Mutations in a minibinder against the prolyl-tRNA synthetase associated domain-containing protein of Alcaligenes

Target, possibly one domain of the full protein: MMFDTHPIAPHEWQSVYGFKEWTQETLLAYLNQAGIRFELVSHAAVFTMADSAELSIALSGRRCKNLLLRDKKSRVFFLVVLAPETSIDLAALGQLMGAGRLSLCPAEQMYELLHVMSGALSPFALIGDAQAHKVRLLWDASLSGEDLFLFHPLRNTATVSISQENFSQFLALTGHLMETLAIPSRPHPVSA
Starting design, an 89-residue minibinder: MSDELLTLKEALKYLKERVKDLDVKPFPEPYKNKDGEAMFNLTLIRYDENGNMKYTSTDFPAKEIDDEAYVTKDELDKVFESALEKLYQ

Structure prediction before any mutation:
Amino acid sequence: MMFDTHPIAPHEWQSVYGFKEWTQETLLAYLNQAGIRFELVSHAAVFTMADSAELSIALSGRRCKNLLLRDKKSRVFFLVVLAPETSIDLAALGQLMGAGRLSLCPAEQMYELLHVMSGALSPFALIGDAQAHKVRLLWDASLSGEDLFLFHPLRNTATVSISQENFSQFLALTGHLMETLAIPSRPHPVSA
Amino acid sequence: MSDELLTLKEALKYLKERVKDLDVKPFPEPYKNKDGEAMFNLTLIRYDENGNMKYTSTDFPAKEIDDEAYVTKDELDKVFESALEKLYQ
Repeated sequence: MMFDTHPIAPHEWQSVYGFKEWTQETLLAYLNQAGIRFELVSHAAVFTMADSAELSIALSGRRCKNLLLRDKKSRVFFLVVLAPETSIDLAALGQLMGAGRLSLCPAEQMYELLHVMSGALSPFALIGDAQAHKVRLLWDASLSGEDLFLFHPLRNTATVSISQENFSQFLALTGHLMETLAIPSRPHPVSA
Repeated sequence: MSDELLTLKEALKYLKERVKDLDVKPFPEPYKNKDGEAMFNLTLIRYDENGNMKYTSTDFPAKEIDDEAYVTKDELDKVFESALEKLYQ
């Protein structure tokens, strides 16, 4: 047995080490000490499709699209995780959630809220929301049954492969509910 | 050499000094194992020349006094040196 059966909350751990903003290093140290298993690959920042394709060969897991949405008045924030090929229907999602019109959260507000740059957004960013709980996690039903996921650990120069079970442990520690639903999508062009 | 007992805060301060000139970040953490025994974990993290993160995770016994975990400086030094060697393996 390597870890406490009751790992400390992210904000308590953060207080021990005296830092304000989570980084790749503090996130990964926290996951390790909380007994959350993962695999990690460091790589150059993903700016080209060739770099992304090469990474895909090196790691097992489901690639996901991660979007941070807000309503018009910035009262509600959703982190939406869905298949990369899905074109989200923001109007339909806003109606479904009773939130009105949704739009992508601007990069400056995303950083203020989660301390992450847009290219590195993933559910791991919720560790920065572990006390305030301003962000709801919406999980597309099409991802149900997947065992392994690929997420950036707060920087776009690394990728983590994490099991559903270990990811659920992470969410339990941050205090976020995985809200699973059929995320509304726009029809794709009728060409196939 | 030293039987000095270090709290978590003191251990962290000591380790930060030990890694001051190294590209290594230390994360000591006390916990209790399934048998209720006080333990420490030491996690060390570095990046190699290619930017790949490397880390070690070592668990070792702690001394519990009044619901706080302590480690001797000698034991911490021993664990740190062993972990550092593994980190560069």

The site on the target combines a helical surface with a neighbouring strand. The helices supply W13, V16, Y17, Q24, E25, T26, L28, A29, N32 and Q33; the strand residues L40 and S42 lie at one edge, and the loop residues M1 and F3 at another. The surface is therefore mixed, with greasy and aromatic patches broken up by amides and one acidic residue, E25.

The starting design covers it with one helix and a sheet. From helix 1, L8 packs against V16 and L12 against Y17. On strand 1, K25 forms a salt bridge with E25, F27 sits among W13, Y17, T26 and A29, and E29 hydrogen-bonds to W13. On strand 2, N41 and T43 hydrogen-bond to Q33 and N32, I45 packs on E25 and A29, and Y47 hydrogen-bonds to Q24. On strand 3, N52 rests on S42, M53 reaches L28 and L40, and S57 hydrogen-bonds to N32. Structures and outcomes alike are computed here; none has been measured.

1. The first variant carries L8F + F27M. In the starting design, which is the first current lead, L8 packs on the target's V16, and F27 fills a pocket formed by W13, Y17, T26 and A29 while its backbone hydrogen-bonds to Q33. The variant is predicted to bind worse, and the lead stays. The model no longer places the binder reliably, so no new contacts can be read. Losing the aromatic ring at 27 may contribute, but the two mutations are not separated.

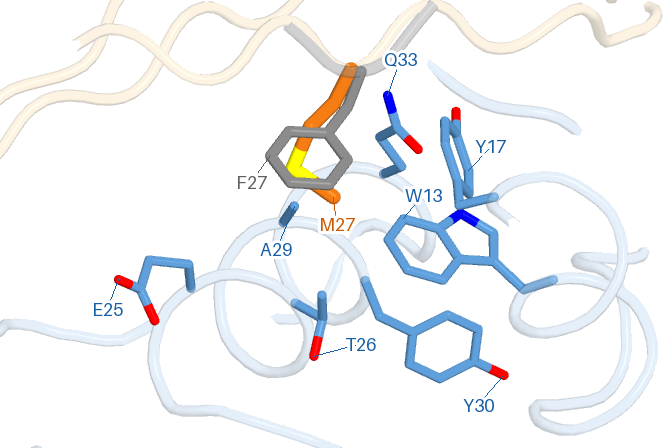
Close-up of F27M laid onto the earlier design's pose, with the old side chain gray, the new one orange and target residues including W13, Y17 and A29 blue. Each close-up shows one of several predicted models, with close polar atoms joined by dashes; some don't hold up in repeat predictions, and the text doesn't count them.

2. Next come Y31F + Y47K, on strands 1 and 2. Y31 only grazes the target's F3 and D4, whereas Y47 hydrogen-bonds to Q24 and packs on E25. The pair is predicted to be damaging, and the lead is unchanged. Again the pose is too uncertain to show what replaces the old contacts. Lysine lacks tyrosine's aromatic ring, a possible cause, though its charge could in principle have suited E25.

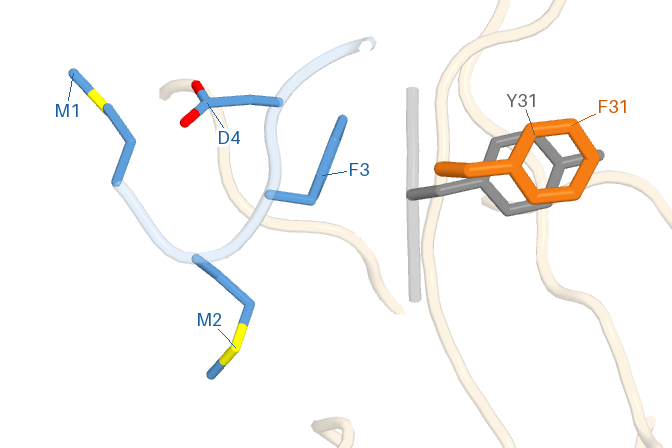
Close-up of Y31F, with the target's M1, M2, F3 and D4.

3. This variant combines N52L + S57E, both on strand 3. N52 packs on the target's S42, and S57 hydrogen-bonds to N32. The result is expected to be a weaker binder than the current lead, which is kept. No trustworthy arrangement emerges at either position. Both mutations put a larger side chain of different character where a small polar one had faced a polar residue, which may be the difficulty; which of them matters more is unknown.

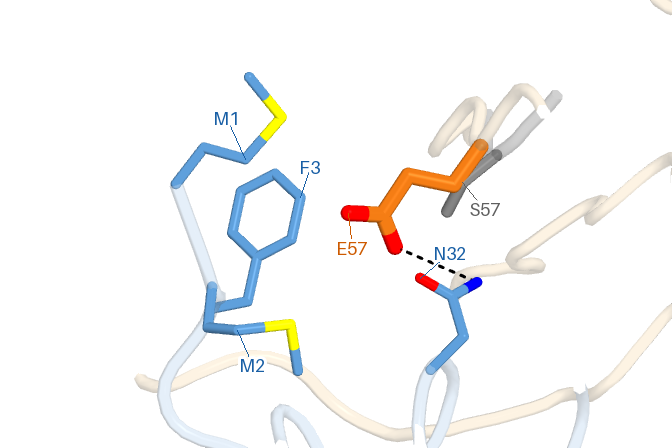
Close-up of S57E, with the target's M1, M2, F3 and N32.

4. A single mutation, T43F, changes the middle of strand 2. T43 hydrogen-bonds to the target's N32, with L28 and A29 close by. The variant is predicted to bind far better and becomes the current lead. F43 now packs on L28, A29 and N32, while N41 hydrogen-bonds to N32 and M53 gains contact with Q24; I45 gives up A29. The likely reason is that a large aromatic ring covers this partly greasy patch better than a small polar side chain can.

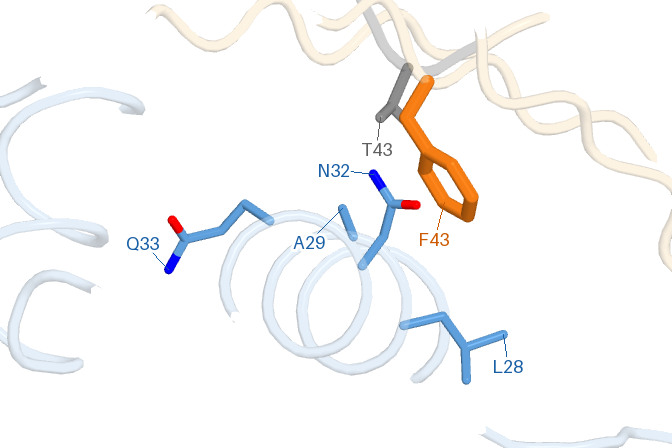
Close-up of T43F, with the target's L28, A29, N32 and Q33.

5. D67T + E68Y are then made together at the binder's edge. In the lead, D67 lightly touches the target's F3, and E68 does the same to M1 and F3. The pair is predicted to be tolerated, with binding about the same, so the lead is retained. T67 forms a backbone-to-backbone hydrogen bond with F3 and Y68 packs on M1 and M2, but L8 lets go of V16. Gains at one edge may simply be offset by that loss.

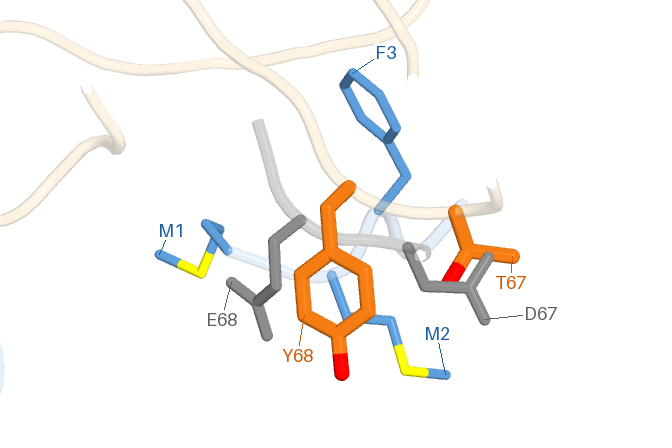
Close-up of D67T and E68Y, with the target's M1, M2 and F3.

6. K25R + D67V pair a strand 1 mutation with one in the loop. K25 packs on the target's E25, and D67 brushes F3. This variant is predicted to bind worse than the lead and is set aside. R25 makes only slight contact with T23, E25 and T26, V67 only slight contact with M1 and F3, and F27 loses T26. Arginine keeps the positive charge, so charge alone does not account for the result; a looser hold on E25 might, although V67 is not ruled out.

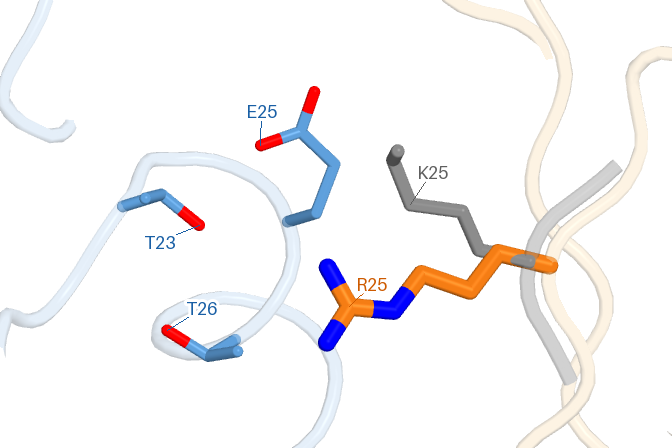
Close-up of K25R, with the target's T23, E25 and T26.

7. M53L alters strand 3 alone. M53 packs on the target's Q24, L28 and L40, and its backbone hydrogen-bonds to S42. The mutation is predicted to be advantageous, and the variant takes over as the current lead. L53 keeps Q24, L40 and the backbone bond but gives up L28, and L8 loses V16. Fewer contacts do not explain a gain; one possibility is that leucine, less flexible than methionine, pays less to settle into place.

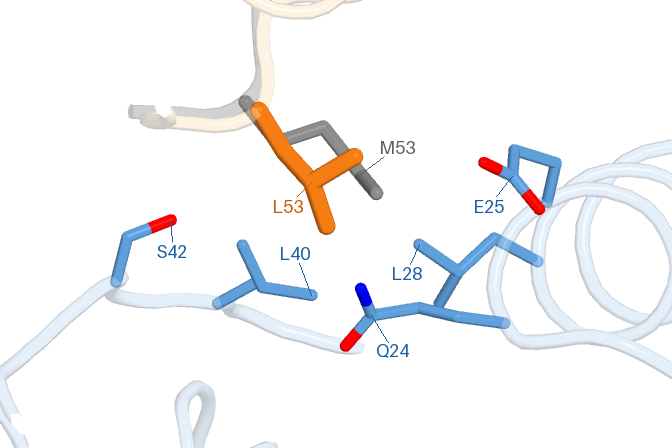
Close-up of M53L, with the target's Q24, E25, L28, L40 and S42.

8. E29A + D67G both shorten a side chain. E29, on strand 1, hydrogen-bonds to the target's W13 and Y17 and packs on W13 and Q33; D67 barely meets F3. The variant is expected to be a stronger binder and becomes the current lead. A29 packs only on Q33, and G67 still just grazes F3. Both mutations remove a negative charge, and E29's lay beside aromatic residues, where it may have been costly to bury. The benefit cannot be assigned to either one.

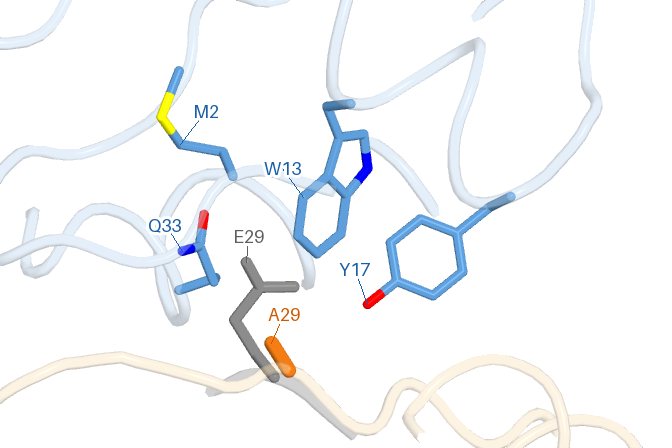
Close-up of E29A, with the target's M2, W13, Y17 and Q33.

9. I45Q introduces a polar side chain on strand 2. I45 packs on the target's E25 and L28. The variant is predicted to bind worse, leaving the lead in place. Q45 hydrogen-bonds to the backbone of E25 and still packs on that residue, but contact with L28 is gone, even as Y47 gains a hydrogen bond to R155. The new polar bonds apparently do not repay the lost greasy contact.

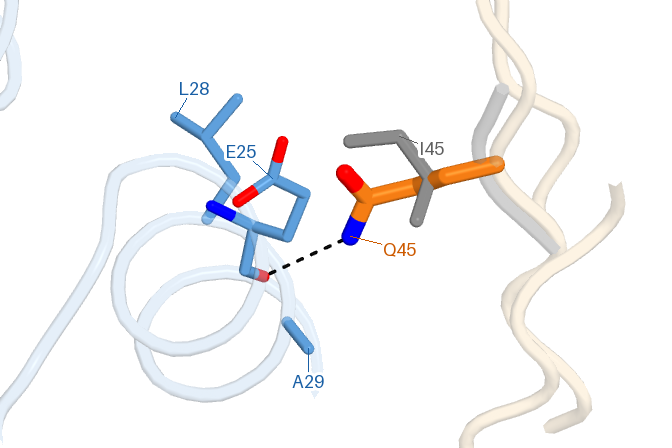
Close-up of I45Q, with the target's E25, L28 and A29.

10. F43I revisits the centre of strand 2, where F43 packs on the target's L28, A29 and N32. The mutation is predicted to be severely damaging, and the lead stands. I43 reaches A29, N32 and Q33 but not L28; I45 also loses L28, and the hydrogen bonds from N41 and S57 to N32 disappear. Isoleucine is greasy too, so the size and aromatic character of phenylalanine seem to matter here, not greasiness alone.

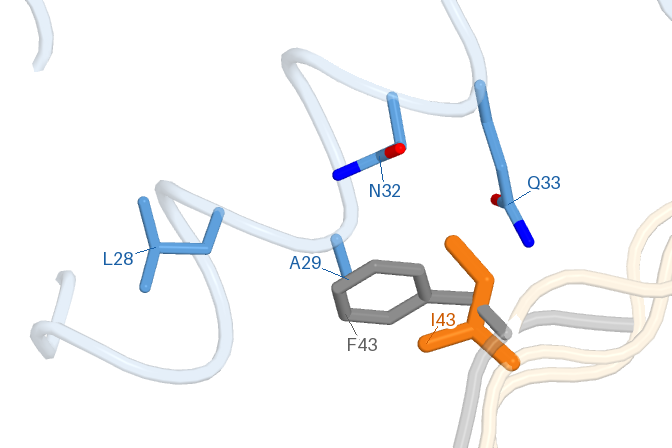
Close-up of F43I, with the target's L28, A29, N32 and Q33.

11. E64Y exchanges an acidic residue for an aromatic one on strand 4. E64 has no lasting contact with the target. The mutation is predicted to be tolerated, with no real change in binding, and the lead is kept. Y64 makes no steady contact either, which fits a position that lies outside the working interface.

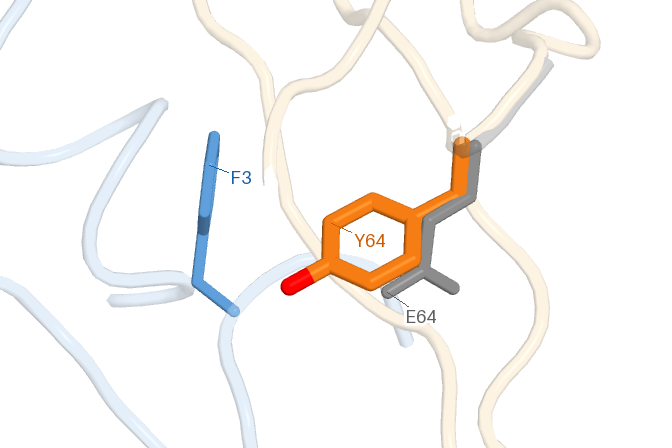
Close-up of E64Y, with the target's F3.

12. F43T + N52Q touch two strands. F43 packs on the target's L28, A29 and N32, and N52 on S42. Binding is predicted to be far worse, so the lead remains. T43 hydrogen-bonds to N32 and packs on A29, Q52 stays on S42, and L53 picks up L28, while N41 loses N32 and I45 loses L28. Loss of the aromatic ring is the likelier cause, in line with the earlier T43F, though the share of N52Q is untested.

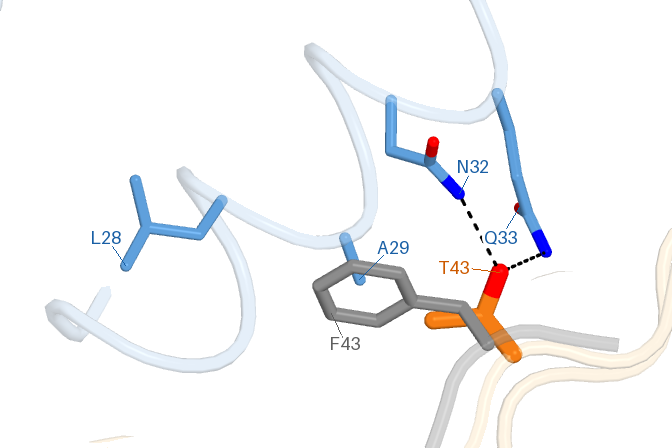
Close-up of F43T, with the target's L28, A29, N32 and Q33.

13. Y55M sits on strand 3, where Y55 packs on the target's L40. The variant is expected to bind about as well as the lead, which is not replaced. M55 packs on both L28 and L40. Either side chain can offer a greasy surface to L40, which may be all this position needs.

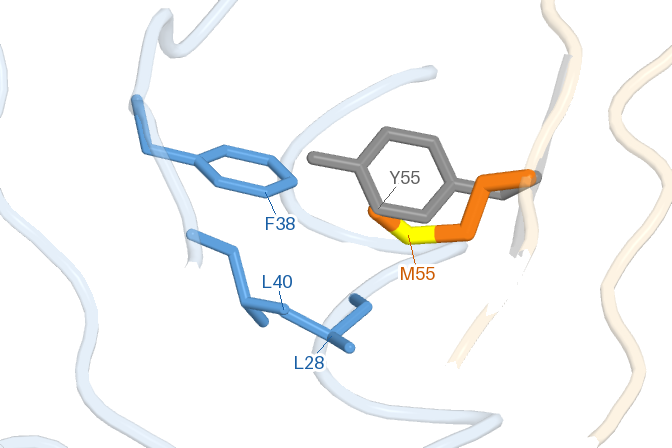
Close-up of Y55M, with the target's L28, F38 and L40.

14. Y47W swaps one aromatic residue for another on strand 2. Y47 hydrogen-bonds to the target's Q24 and E25 and packs on E25. The lead survives, since this variant is predicted to bind worse. W47 keeps both its hydrogen bond to E25 and its packing there, but loses Q24. An aromatic ring alone thus seems insufficient; the missing bond to Q24 is a plausible cause.

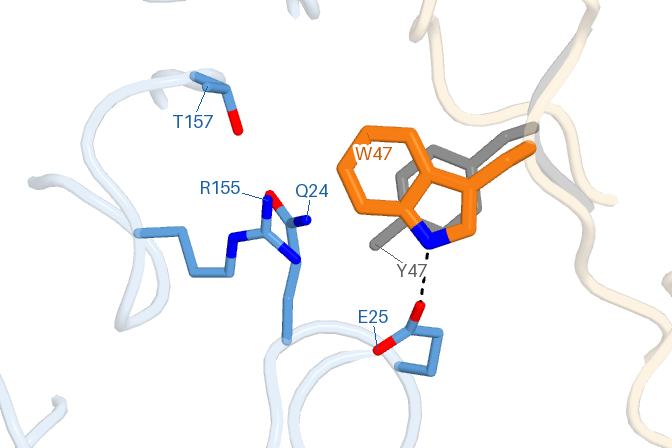
Close-up of Y47W, with the target's Q24, E25, R155 and T157.

15. A69L enlarges a small residue on strand 5. A69 packs on the target's F3. The mutation is predicted to be tolerated, neither helping nor hurting noticeably, and the lead carries on. L69 holds no steady contact with the target, which suggests that the touch on F3 contributes little.

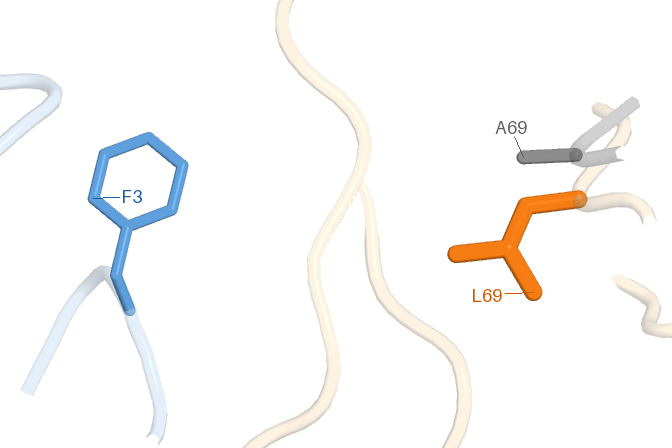
Close-up of A69L, with the target's F3.

16. L53F tries an aromatic residue on strand 3. L53 packs on the target's Q24 and L40, with its backbone bonded to S42. The variant is expected to be a weaker binder, and the lead holds. F53 actually touches more, adding E25 and L28 and keeping the backbone bond, but K25 loses E25 and I45 loses L28. The bulkier ring may crowd these neighbours out.

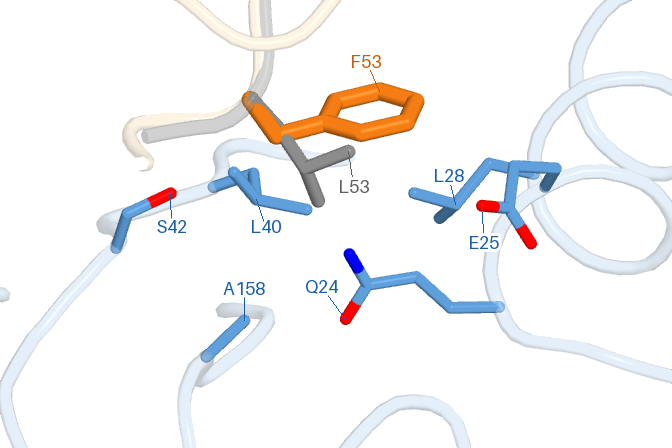
Close-up of L53F, with the target's Q24, E25, L28, L40, S42 and A158.

17. L53K places a positive charge at the same position, where L53 packs on the target's Q24 and L40. It is predicted to bind far worse, and the lead is unchanged. K53 gains a salt bridge with E25 and keeps Q24 and the backbone bond to S42, but L40 is lost, as is Y47's hydrogen bond to Q24. One salt bridge apparently cannot replace greasy contact here.

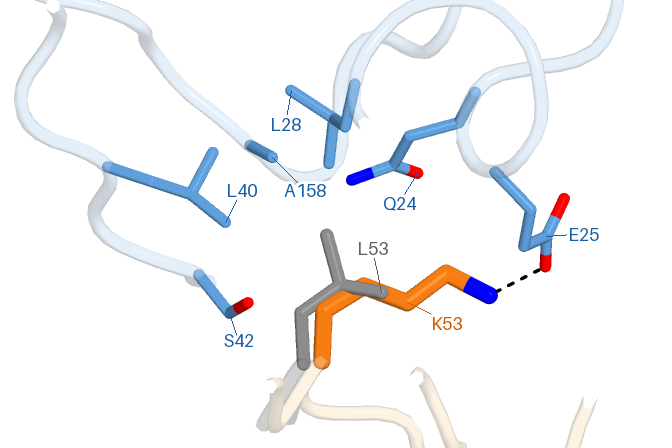
Close-up of L53K, with the target's Q24, E25, L28, L40, S42 and A158.

The overall best is the lead established by E29A + D67G, which also carries T43F and M53L. It is predicted to bind far better than the starting design, with a confidently modelled interface.

Final design: MSDELLTLKEALKYLKERVKDLDVKPFPAPYKNKDGEAMFNLFLIRYDENGNLKYTSTDFPAKEIDGEAYVTKDELDKVFESALEKLYQ

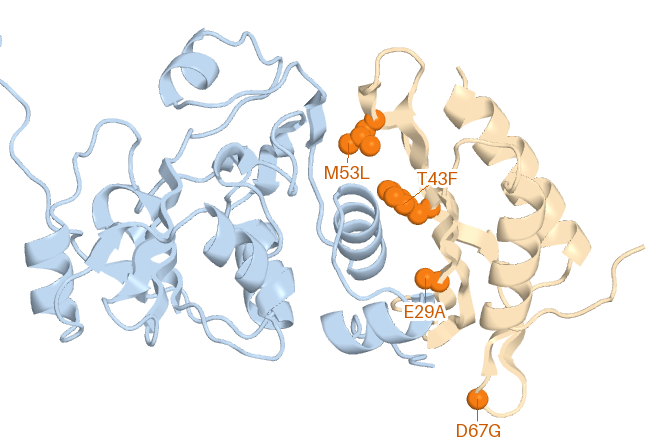
The whole final complex, target pale blue and binder pale orange, with the side chains that differ from the start as orange spheres.

What the predictions favor for this target is a greasy core with selected polar contacts around it. Position 43 matters most clearly: a phenylalanine over L28, A29 and N32 is preferred, and both threonine and isoleucine cost a great deal. Position 53 wants a medium-sized greasy side chain near Q24 and L40; leucine is favored over methionine, phenylalanine is worse and lysine much worse. Position 45 needs isoleucine more than glutamine, and 47 favors tyrosine, which can both pack on E25 and hydrogen-bond to Q24.

Other lessons are less certain because mutations came together. Keeping F27 in its pocket, K25 near E25, and N52 and S57 opposite S42 and N32 is sensible, but none was tested alone. Alanine at 29 and glycine at 67 are favored as a pair only. Positions 55, 64 and 69 tolerate the changes tried, so they offer freedom rather than gain. What to avoid is trading greasy contact with L28 or L40 for a new hydrogen bond or salt bridge, and judging a mutation by its number of contacts alone.